# Designing a nanobody against a bacterial DUF507 family protein

Target, a DUF507 family protein: MKLNKEMIDYLSKQIVVQLEEKGLIETGKEQIGVRETVSGIITNDLLVEDKLNDEVKILLEEMGDELDKKNINYRKMFQLVKQKLARERGLIL

Starting nanobody (VHH): QLQLQESGPGLVKPSETLSLTCTVSGGSSALITNPLGWIRQPPGKGLEWIGHILFLEITFYNPSLENRVTISVDTSKNQFSLKLSSVTAADTAVYYCARFSRRSGEVDHRGQGTLVTVSS

Predicted starting complex, target first:
């Protein structure tokens, strides 16, 4: 993830405030709750690739001894597995 | 919960190819993330590892069988298969599809098994 929590919170506030200013949404008394929801959406979106990377790392760690028998480069195997999972799950990376 | 189900003919003639399919259900991304493959048990004998496939394309075969065995995957049907060519009576066995533990390599799940008899 390239953005920290403070930056995500700032972006979420700007998005909600500008949408309200343009009359596209109304939050009423719940503006903080709406901003928290937007912040959660942004966080989950940015974490999709990080979560996939972590999953692939775990899989390759678990399979390391067998994969060494095939002399396949770690980086090449990582990208192979990551691409297969992304394609199966409909992820755009 | 991962479930594995074998299917295929129970009778194969000598010199022909034994062909079995395993349907995988349950588990997220089970075909990609699990070492999946085949074991067999000839009558009155112990279990014999045939081979397994990893990440849809990396195969590991029992050296005694590797010239005759192919394991492949059909992702559209969530299935993987076994082909064992040039069979003889020695290939008569109960065949199981199986999931292998990523760390230990031991079978941790298998199907009910299907008897394949090689007979004239």
């Amino acid at each position: 993830m390239k953005l920290n929590k403070e930056m995500i919170d700032y972006l979420s506030k700007q998005i909600v405030v500008q949408l309200e200013e343009k009359g596209l949404i109304e939050t009423g008394k719940e503006q903080i709750g709406v901003r928290e929801t937007v912040s959660g959406i942004i966080t989950n979106d940015l974490l999709v690739e990080d979560k996939l990377n972590d999953e692939v790392k775990i899989l390759l760690e678990e399979m390391g001894d067998e994969l060494d028998k095939k002399n396949i480069n770690y980086r090449k195997m990582f990208q192979l597995v990551k691409q297969k999972l992304a394609r199966e799950r409909g992820l755009i990376l | 919960q991962l479930q594995l189900q074998e299917s295929g003919p129970g009778l194969v003639k000598p010199s022909e190819t034994l062909s079995l399919t395993c349907t995988v259900s349950g588990g997220s991304s089970a075909l990609i993330t699990n070492p999946l493959g085949w074991i067999r048990q000839p009558p009155g004998k112990g279990l014999e590892w045939i081979g397994h496939i990893l990440f849809l394309e990396i195969t590991f075969y029992n050296p005694s069988l590797e010239n005759r065995v192919t394991i492949s995957v059909d992702t559209s049907k969530n299935q993987f298969s076994l082909k064992l060519s040039s069979v003889t009576a020695a290939d008569t066995a109960v065949y199981y599809c199986a999931r292998f533990s990523r760390r230990s390599g031991e079978v941790d799940h298998r199907g009910q098994g299907t008897l394949v008899t090689v007979s004239s």

The site is a mostly helical face of the target. Its hydrophobic residues include Leu59, Leu60, Met63, Leu67, Met77, Val81 and Leu85, and its charged ones include Glu62, Glu66, Lys70, Lys84, Glu88 and Arg89. The nanobody meets it with all three binding loops, CDR1, CDR2 and CDR3.

All structures and binding outcomes here are computed estimates, and none has been measured. Numbering runs sequentially along each chain, without an antibody scheme. Every edit is in the binder, and each mutant is built on and compared with the best design so far, called the reference.

## 1. L54K and F60I

Problem: In CDR2, Leu54 rests on target Met63 and Leu67, and Phe60 on target Glu66 and Lys70. Is the L54K, F60I mutant expected to keep, gain or lose binding?

Solution: It is likely to lose a great deal, and no reliable pose emerges. A charge beside hydrophobic residues is a plausible cause, though losing the aromatic ring may also matter.

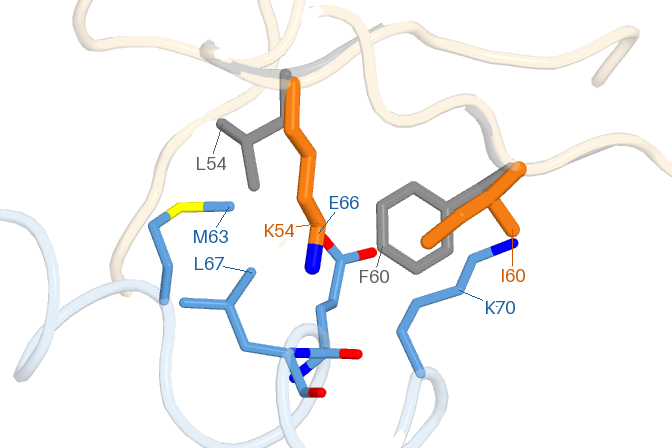
L54K and F60I laid onto the reference pose, with old side chains gray, new ones orange, and target Met63, Glu66, Leu67 and Lys70 blue. Dashes in these pictures mark polar contacts in a single prediction; some don't hold up in repeat predictions, and the text doesn't count them.

## 2. R102L

Problem: Arg102 in CDR3 lies against target Leu59, Glu62 and Met63, forming a salt bridge with Glu62. Is R102L likely to strengthen binding?

Solution: No, it is predicted to weaken it sharply, and the binder cannot be placed with confidence. Arginine probably does two jobs, packing with its long stem and pairing with its charged tip. Leucine can only pack.

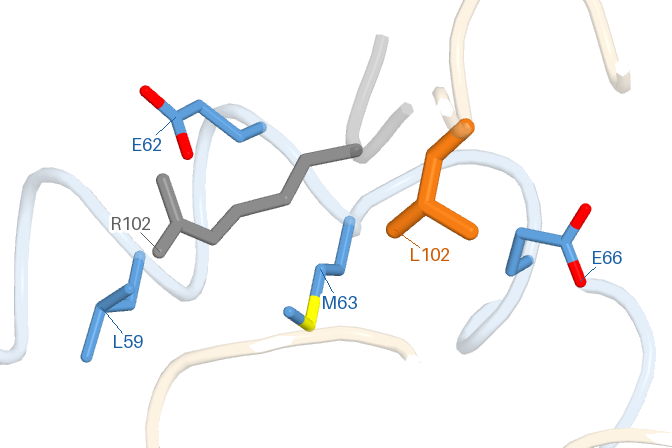
R102L with target Leu59, Glu62, Met63 and Glu66.

## 3. L56G

Problem: Leu56 in CDR2 leans on target Lys84. Does L56G favour binding or disfavour it?

Solution: The prediction favours it, and this mutant becomes the reference. Gly56 only grazes target Lys84, and binder Ser29 loses its hydrogen bond to target Glu88. These contacts do not explain the gain; perhaps the loop settles more easily without a bulky side chain here.

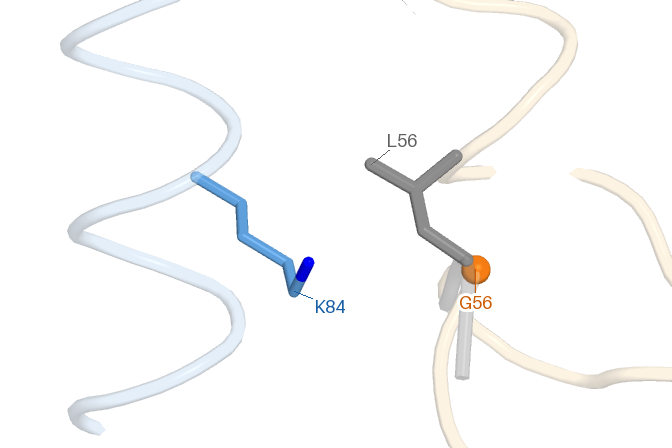
L56G with target Lys84.

## 4. I32V and P35M

Problem: In CDR1, Ile32 contacts target Lys84, Leu85 and Glu88, while Pro35 touches target Met63. Should we expect I32V with P35M to keep, gain or lose binding?

Solution: Expect a large loss, with no dependable pose. Valine may leave a gap, or the long, flexible methionine may disturb a loop that proline holds in shape.

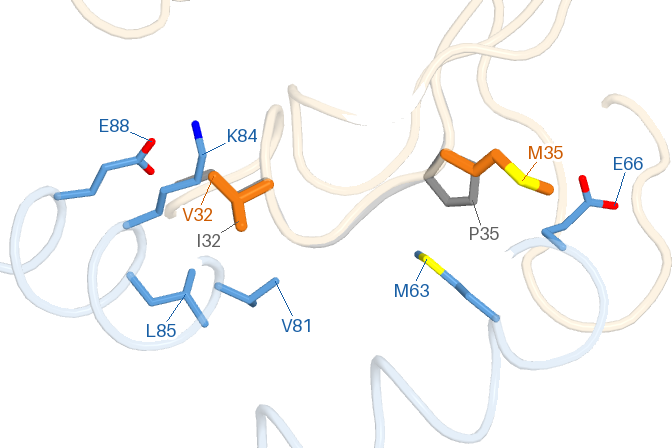
I32V and P35M with target Met63, Glu66, Val81, Lys84, Leu85 and Glu88.

## 5. I32Y and T33I

Problem: Binder Ile32 sits against target Lys84, Leu85 and Glu88, and binder Thr33 against target Leu59. Are I32Y and T33I likely to strengthen binding?

Solution: No, predicted binding is far weaker and the pose is uncertain. Tyrosine may be too large for the space that isoleucine fills, although this mutant does not separate the edits.

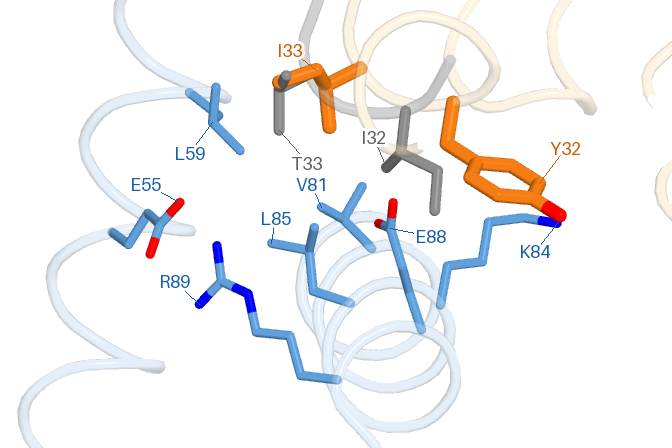
I32Y and T33I with target Glu55, Leu59, Val81, Lys84, Leu85, Glu88 and Arg89.

## 6. T33I and G105P

Problem: Binder Thr33 touches target Leu59, while Gly105 in CDR3 has no lasting contact. Do T33I and G105P favour binding or disfavour it?

Solution: They are computed to favour it, and both enter the reference. Ile33 still meets target Leu59, Pro105 brushes target Glu66, and binder Leu54 gains packing against target Leu67. Proline may steady CDR3, but either edit could be responsible. Since T33I is tolerated here, I32Y looks the likelier culprit in mutant 5.

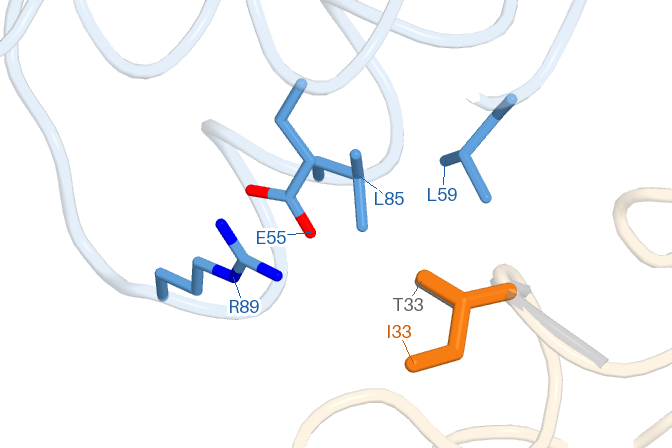
T33I with target Glu55, Leu59, Leu85 and Arg89.

## 7. I33L and F55Q

Problem: Binder Ile33 touches target Leu59, and Phe55 in CDR2 nestles among target Leu59, Leu60, Met63, Leu67, Met77 and Val81. Is the I33L, F55Q mutant expected to keep, gain or lose binding?

Solution: It is likely to lose heavily, and no convincing complex is modelled. I33L is chemically mild, so suspicion falls on F55Q, which puts a polar amide where a ring covers the hydrophobic patch.

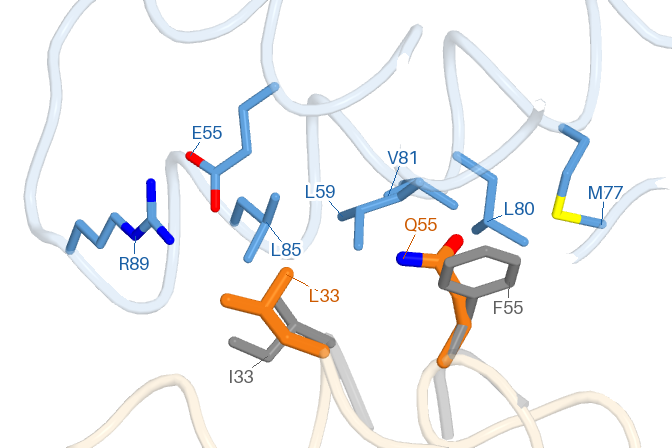
I33L and F55Q laid onto the reference pose, with target Glu55, Leu59, Met77, Leu80, Val81, Leu85 and Arg89.

## 8. L54H and R102F

Problem: Binder Leu54 covers target Met63 and Leu67, and binder Arg102 pairs with target Glu62 beside Leu59 and Met63. Are L54H and R102F likely to strengthen binding?

Solution: No, they are predicted to weaken it greatly, leaving no trustworthy pose. Phenylalanine cannot form the salt bridge, and histidine brings polarity to an oily contact, so both may contribute.

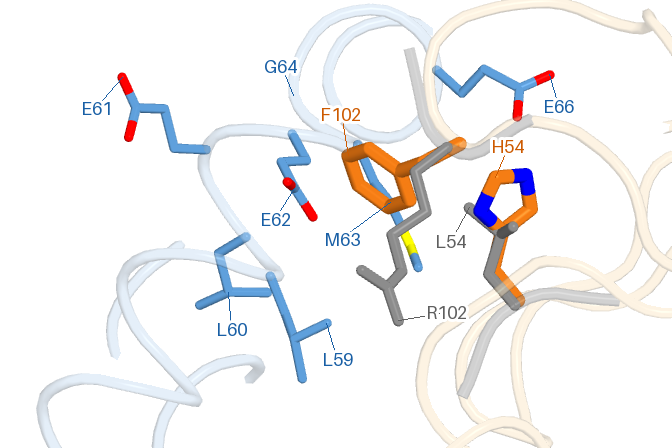
L54H and R102F laid onto the reference pose, with target Leu59, Leu60, Glu61, Glu62, Met63, Gly64 and Glu66.

## 9. L54Y

Problem: Binder Leu54 fits against target Met63 and Leu67. Does L54Y favour binding or disfavour it?

Solution: The prediction strongly disfavours it. Tyr54 keeps both contacts and reaches target Glu66. Binder Ala30 and Leu31 now meet target Glu88, and binder Ile58 meets target Leu67. However, binder Ser29 and His52 lose their hydrogen bonds to target Arg89 and Glu66 respectively, and binder Ile32 leaves target Glu88. The larger ring seems to shift the interface into a poorer fit despite the added contacts.

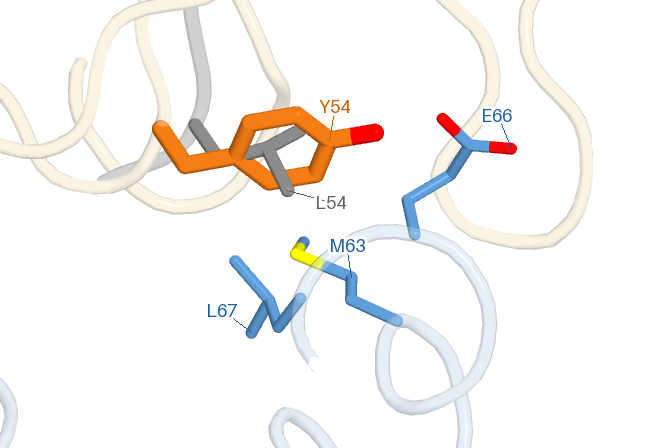
L54Y with target Met63, Glu66 and Leu67.

## 10. S29F

Problem: Ser29 in CDR1 forms a hydrogen bond with target Arg89. Is S29F expected to keep, gain or lose binding?

Solution: A large loss is expected, and the binder's placement becomes doubtful. Phenylalanine lacks serine's hydroxyl and probably crowds this charged edge of the site.

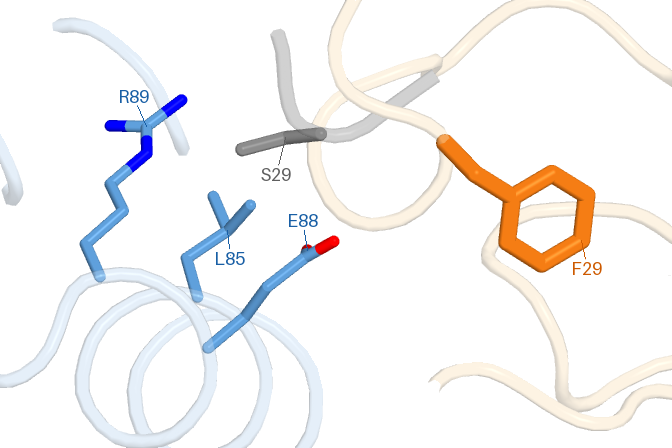
S29F laid onto the reference pose, with target Leu85, Glu88 and Arg89.

## 11. S29E and L54N

Problem: Binder Ser29 hydrogen-bonds to target Arg89, and binder Leu54 rests on target Met63 and Leu67. Are S29E and L54N likely to strengthen binding?

Solution: No, computed binding falls steeply, without a reliable pose. Glutamate could in principle pair with target Arg89, but the neighbouring Glu88 may repel it. Asparagine, meanwhile, is probably too polar to stand in for leucine.

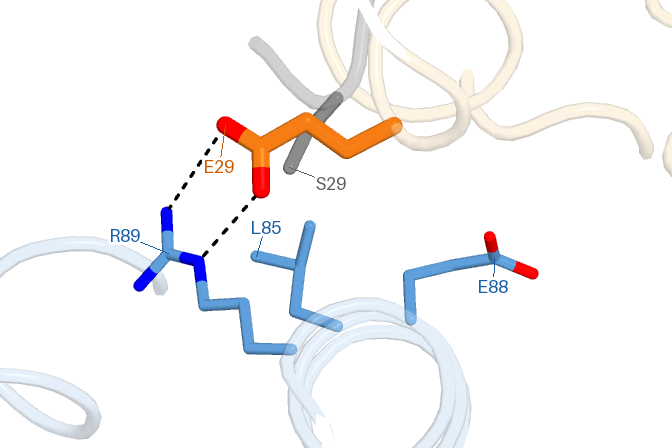
S29E with target Leu85, Glu88 and Arg89.

## 12. R102G and P105E

Problem: Binder Arg102 spans target Leu59, Glu62 and Met63, while binder Pro105 skims target Glu66. Do R102G and P105E favour binding or disfavour it?

Solution: They are predicted to disfavour it. Gly102 makes only faint contact with target Glu62, Met63 and Glu66, and Glu105 finds no steady partner. The likely costs are the lost salt bridge and packing, and a more negative loop facing acidic residues.

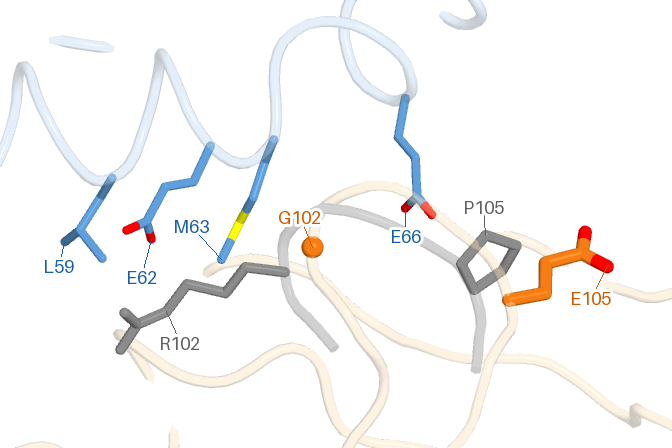
R102G and P105E with target Leu59, Glu62, Met63 and Glu66.

## 13. I32L and R103L

Problem: Binder Ile32 contacts target Lys84, Leu85 and Glu88, and Arg103 in CDR3 lies against target Glu62. Should I32L with R103L keep, gain or lose binding?

Solution: A severe loss is predicted, with no credible pose to inspect. Leucine branches differently from isoleucine and may fit less well, while R103L removes a positive charge near an acid. Either could account for the result.

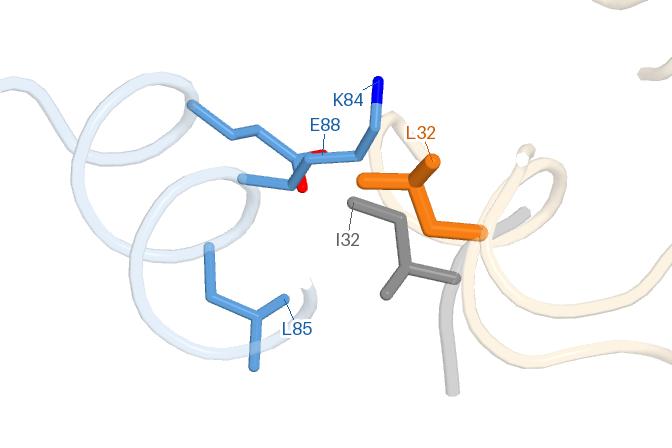
I32L with target Lys84, Leu85 and Glu88.

## 14. I33T and I58V

Problem: Binder Ile33 touches target Leu59, and Ile58 in CDR2 sits against target Lys70, Ile72 and Met77. Are I33T and I58V likely to strengthen binding?

Solution: Yes, a gain is predicted, and both edits join the reference. Val58 and the restored Thr33 keep the same partners, while binder Ile32 loses contact with target Glu88. The contacts offer no clear explanation, though the smaller valine may fit more comfortably.

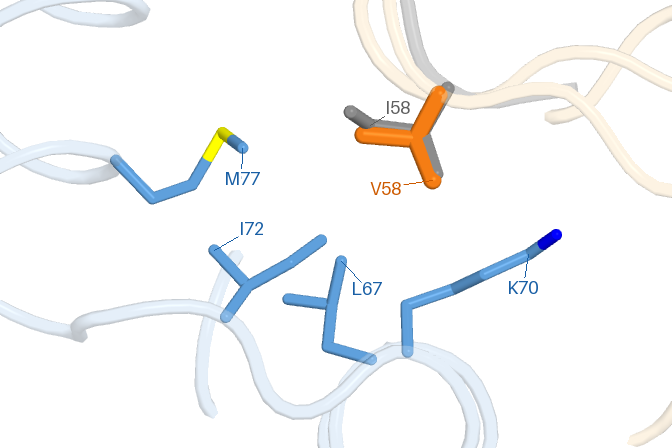
I58V with target Leu67, Lys70, Ile72 and Met77.

## 15. L36W and P105R

Problem: Leu36 in CDR1 has no steady target contact, and binder Pro105 just reaches target Glu66. Do L36W and P105R favour binding or disfavour it?

Solution: They are computed to disfavour it. Arg105 forms a salt bridge with target Glu66, and Trp36 stays out of the interface. Yet binder Leu54 loses target Leu67, and binder Phe55 loses target Met77. The new charge pair apparently fails to repay the hydrophobic packing, which either edit could have disturbed.

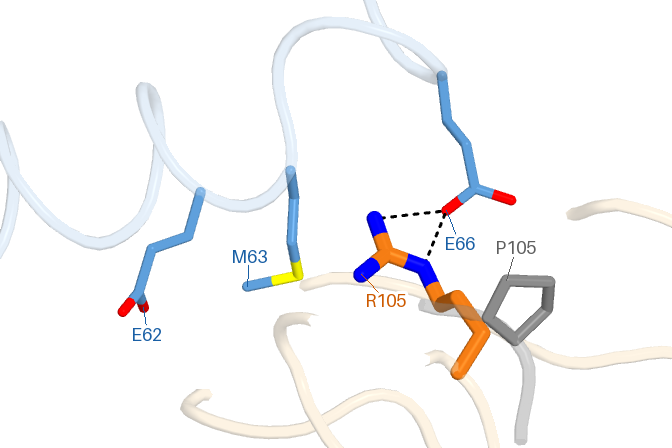
P105R with target Glu62, Met63 and Glu66, the reference binder laid onto the mutant's pose.

## 16. L54H and F55Q

Problem: Binder Leu54 and Phe55 share target Met63 and Leu67, and Phe55 also reaches target Leu59, Leu60, Met77 and Val81. Is the L54H, F55Q mutant expected to keep, gain or lose binding?

Solution: It is expected to lose a great deal, and its pose is unresolved. Two polar replacements probably leave the target's hydrophobic patch without a suitable partner.

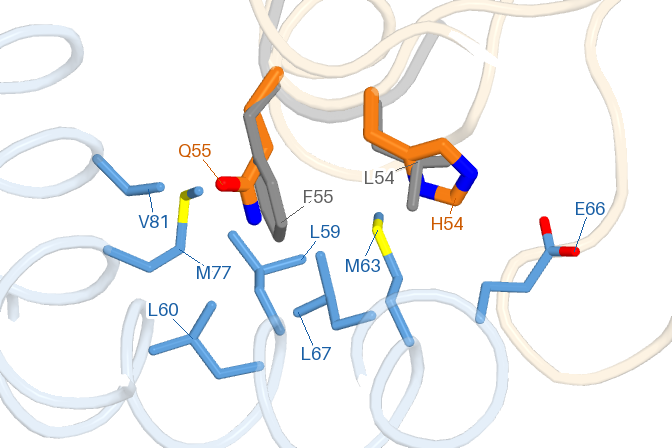
L54H and F55Q laid onto the reference pose, with target Leu59, Leu60, Met63, Glu66, Leu67, Met77 and Val81.

## 17. G56A

Problem: Binder Gly56 makes only glancing contact with target Lys84. Is G56A likely to strengthen binding?

Solution: No, it is predicted to be about neutral, so the reference keeps glycine. Ala56 also only grazes target Lys84. Binder Ile32 regains target Glu88, while binder Phe55 loses target Met77. Given the result of L56G, small size seems to matter more here than glycine's flexibility.

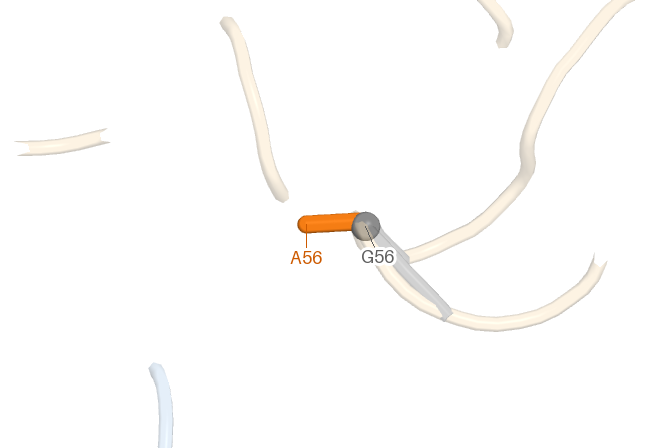
G56A, with no target residue near enough to draw.

## 18. F60S and P105E

Problem: Binder Phe60 lies along target Glu66 and Lys70, and binder Pro105 lightly touches that same glutamate. Do F60S and P105E favour binding or disfavour it?

Solution: The prediction disfavours them. Ser60 hydrogen-bonds to both target residues, while Glu105 has no stable contact. Binder His52 and Leu54 now press against target Glu66, and Leu54 leaves target Leu67. Hydrogen bonds that compete with water may be worth less than the ring's packing, and target Glu66 may repel Glu105.

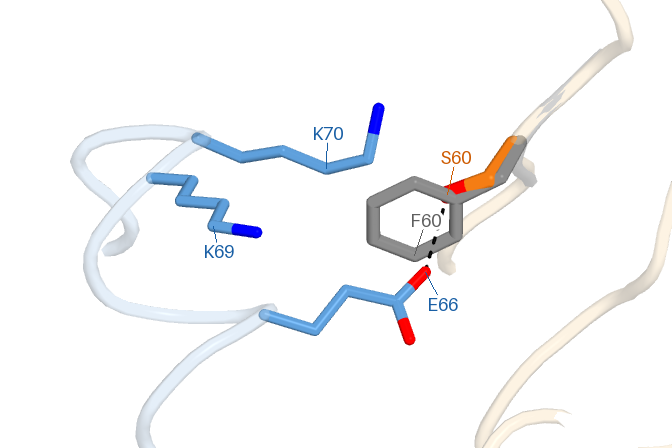
F60S with target Glu66, Lys69 and Lys70.

## 19. R102S and R103F

Problem: Binder Arg102 and Arg103 both contact target Glu62, with Arg102 forming the salt bridge and also touching target Leu59 and Met63. Is the R102S, R103F mutant expected to keep, gain or lose binding?

Solution: A large loss is expected, and no pose is well supported. Removing both positive charges probably deprives CDR3 of its attraction to this acidic stretch.

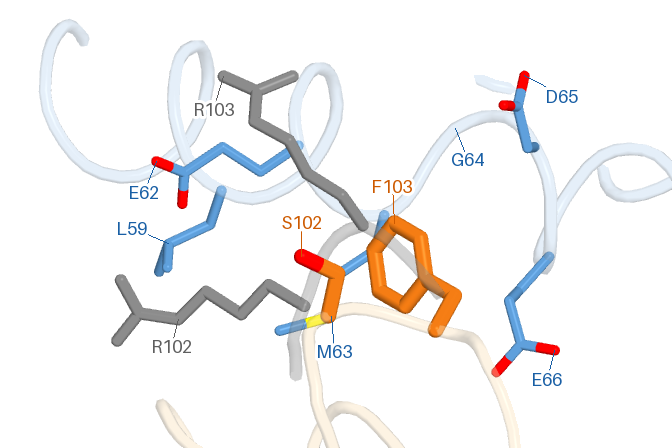
R102S and R103F laid onto the reference pose, with target Leu59, Glu62, Met63, Gly64, Asp65 and Glu66.

## The resulting design

Mutant 14 is the best overall, differing from the start by L56G, I58V and G105P. Its predicted binding is far better than the starting design's, and confidence in its modelled interface is moderate.

Its sequence: QLQLQESGPGLVKPSETLSLTCTVSGGSSALITNPLGWIRQPPGKGLEWIGHILFGEVTFYNPSLENRVTISVDTSKNQFSLKLSSVTAADTAVYYCARFSRRSPEVDHRGQGTLVTVSS

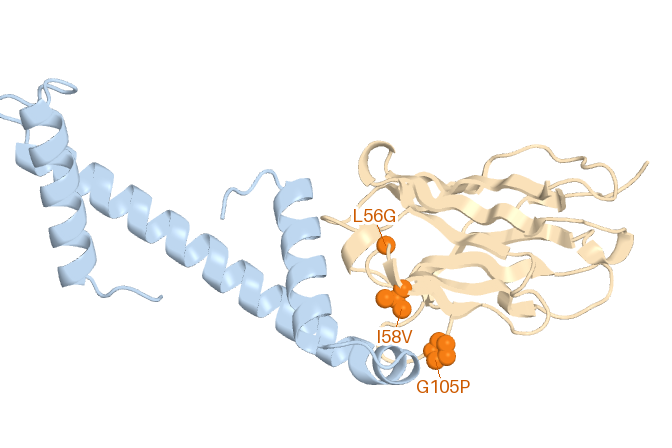
The whole complex, with the target pale blue, the binder pale orange, and L56G, I58V and G105P as orange spheres.

## What does this target want from a binder?

The predictions favour a hydrophobic centre in CDR2, with Leu54 against target Met63 and Leu67, and the Phe55 ring across the wider patch. Every mutant with a polar or charged replacement at either position fares much worse, although only L54Y is tested alone.

Around that centre, they favour matched polar partners. Binder Arg102 supplies packing and a salt bridge to target Glu62, with Arg103 alongside, and the small Ser29 hydrogen-bonds to target Arg89. Binder Ile32, Pro35 and Phe60 also look worth keeping for their packing, though the evidence for them, as for Arg103, comes from paired edits. Binder His52, Glu57 and Thr59 make polar contacts with target Glu66, Lys84 and Lys70 respectively, but their importance is untested.

At binder position 56, the predictions favour glycine or alanine over leucine. Val58 and Pro105 each arrive in a favourable pair, so neither earns credit alone. The changes to avoid are polarity in the hydrophobic centre, large rings at binder positions 29 and 54, loss of positive charge from CDR3, and new polar contacts that come at the expense of the central packing.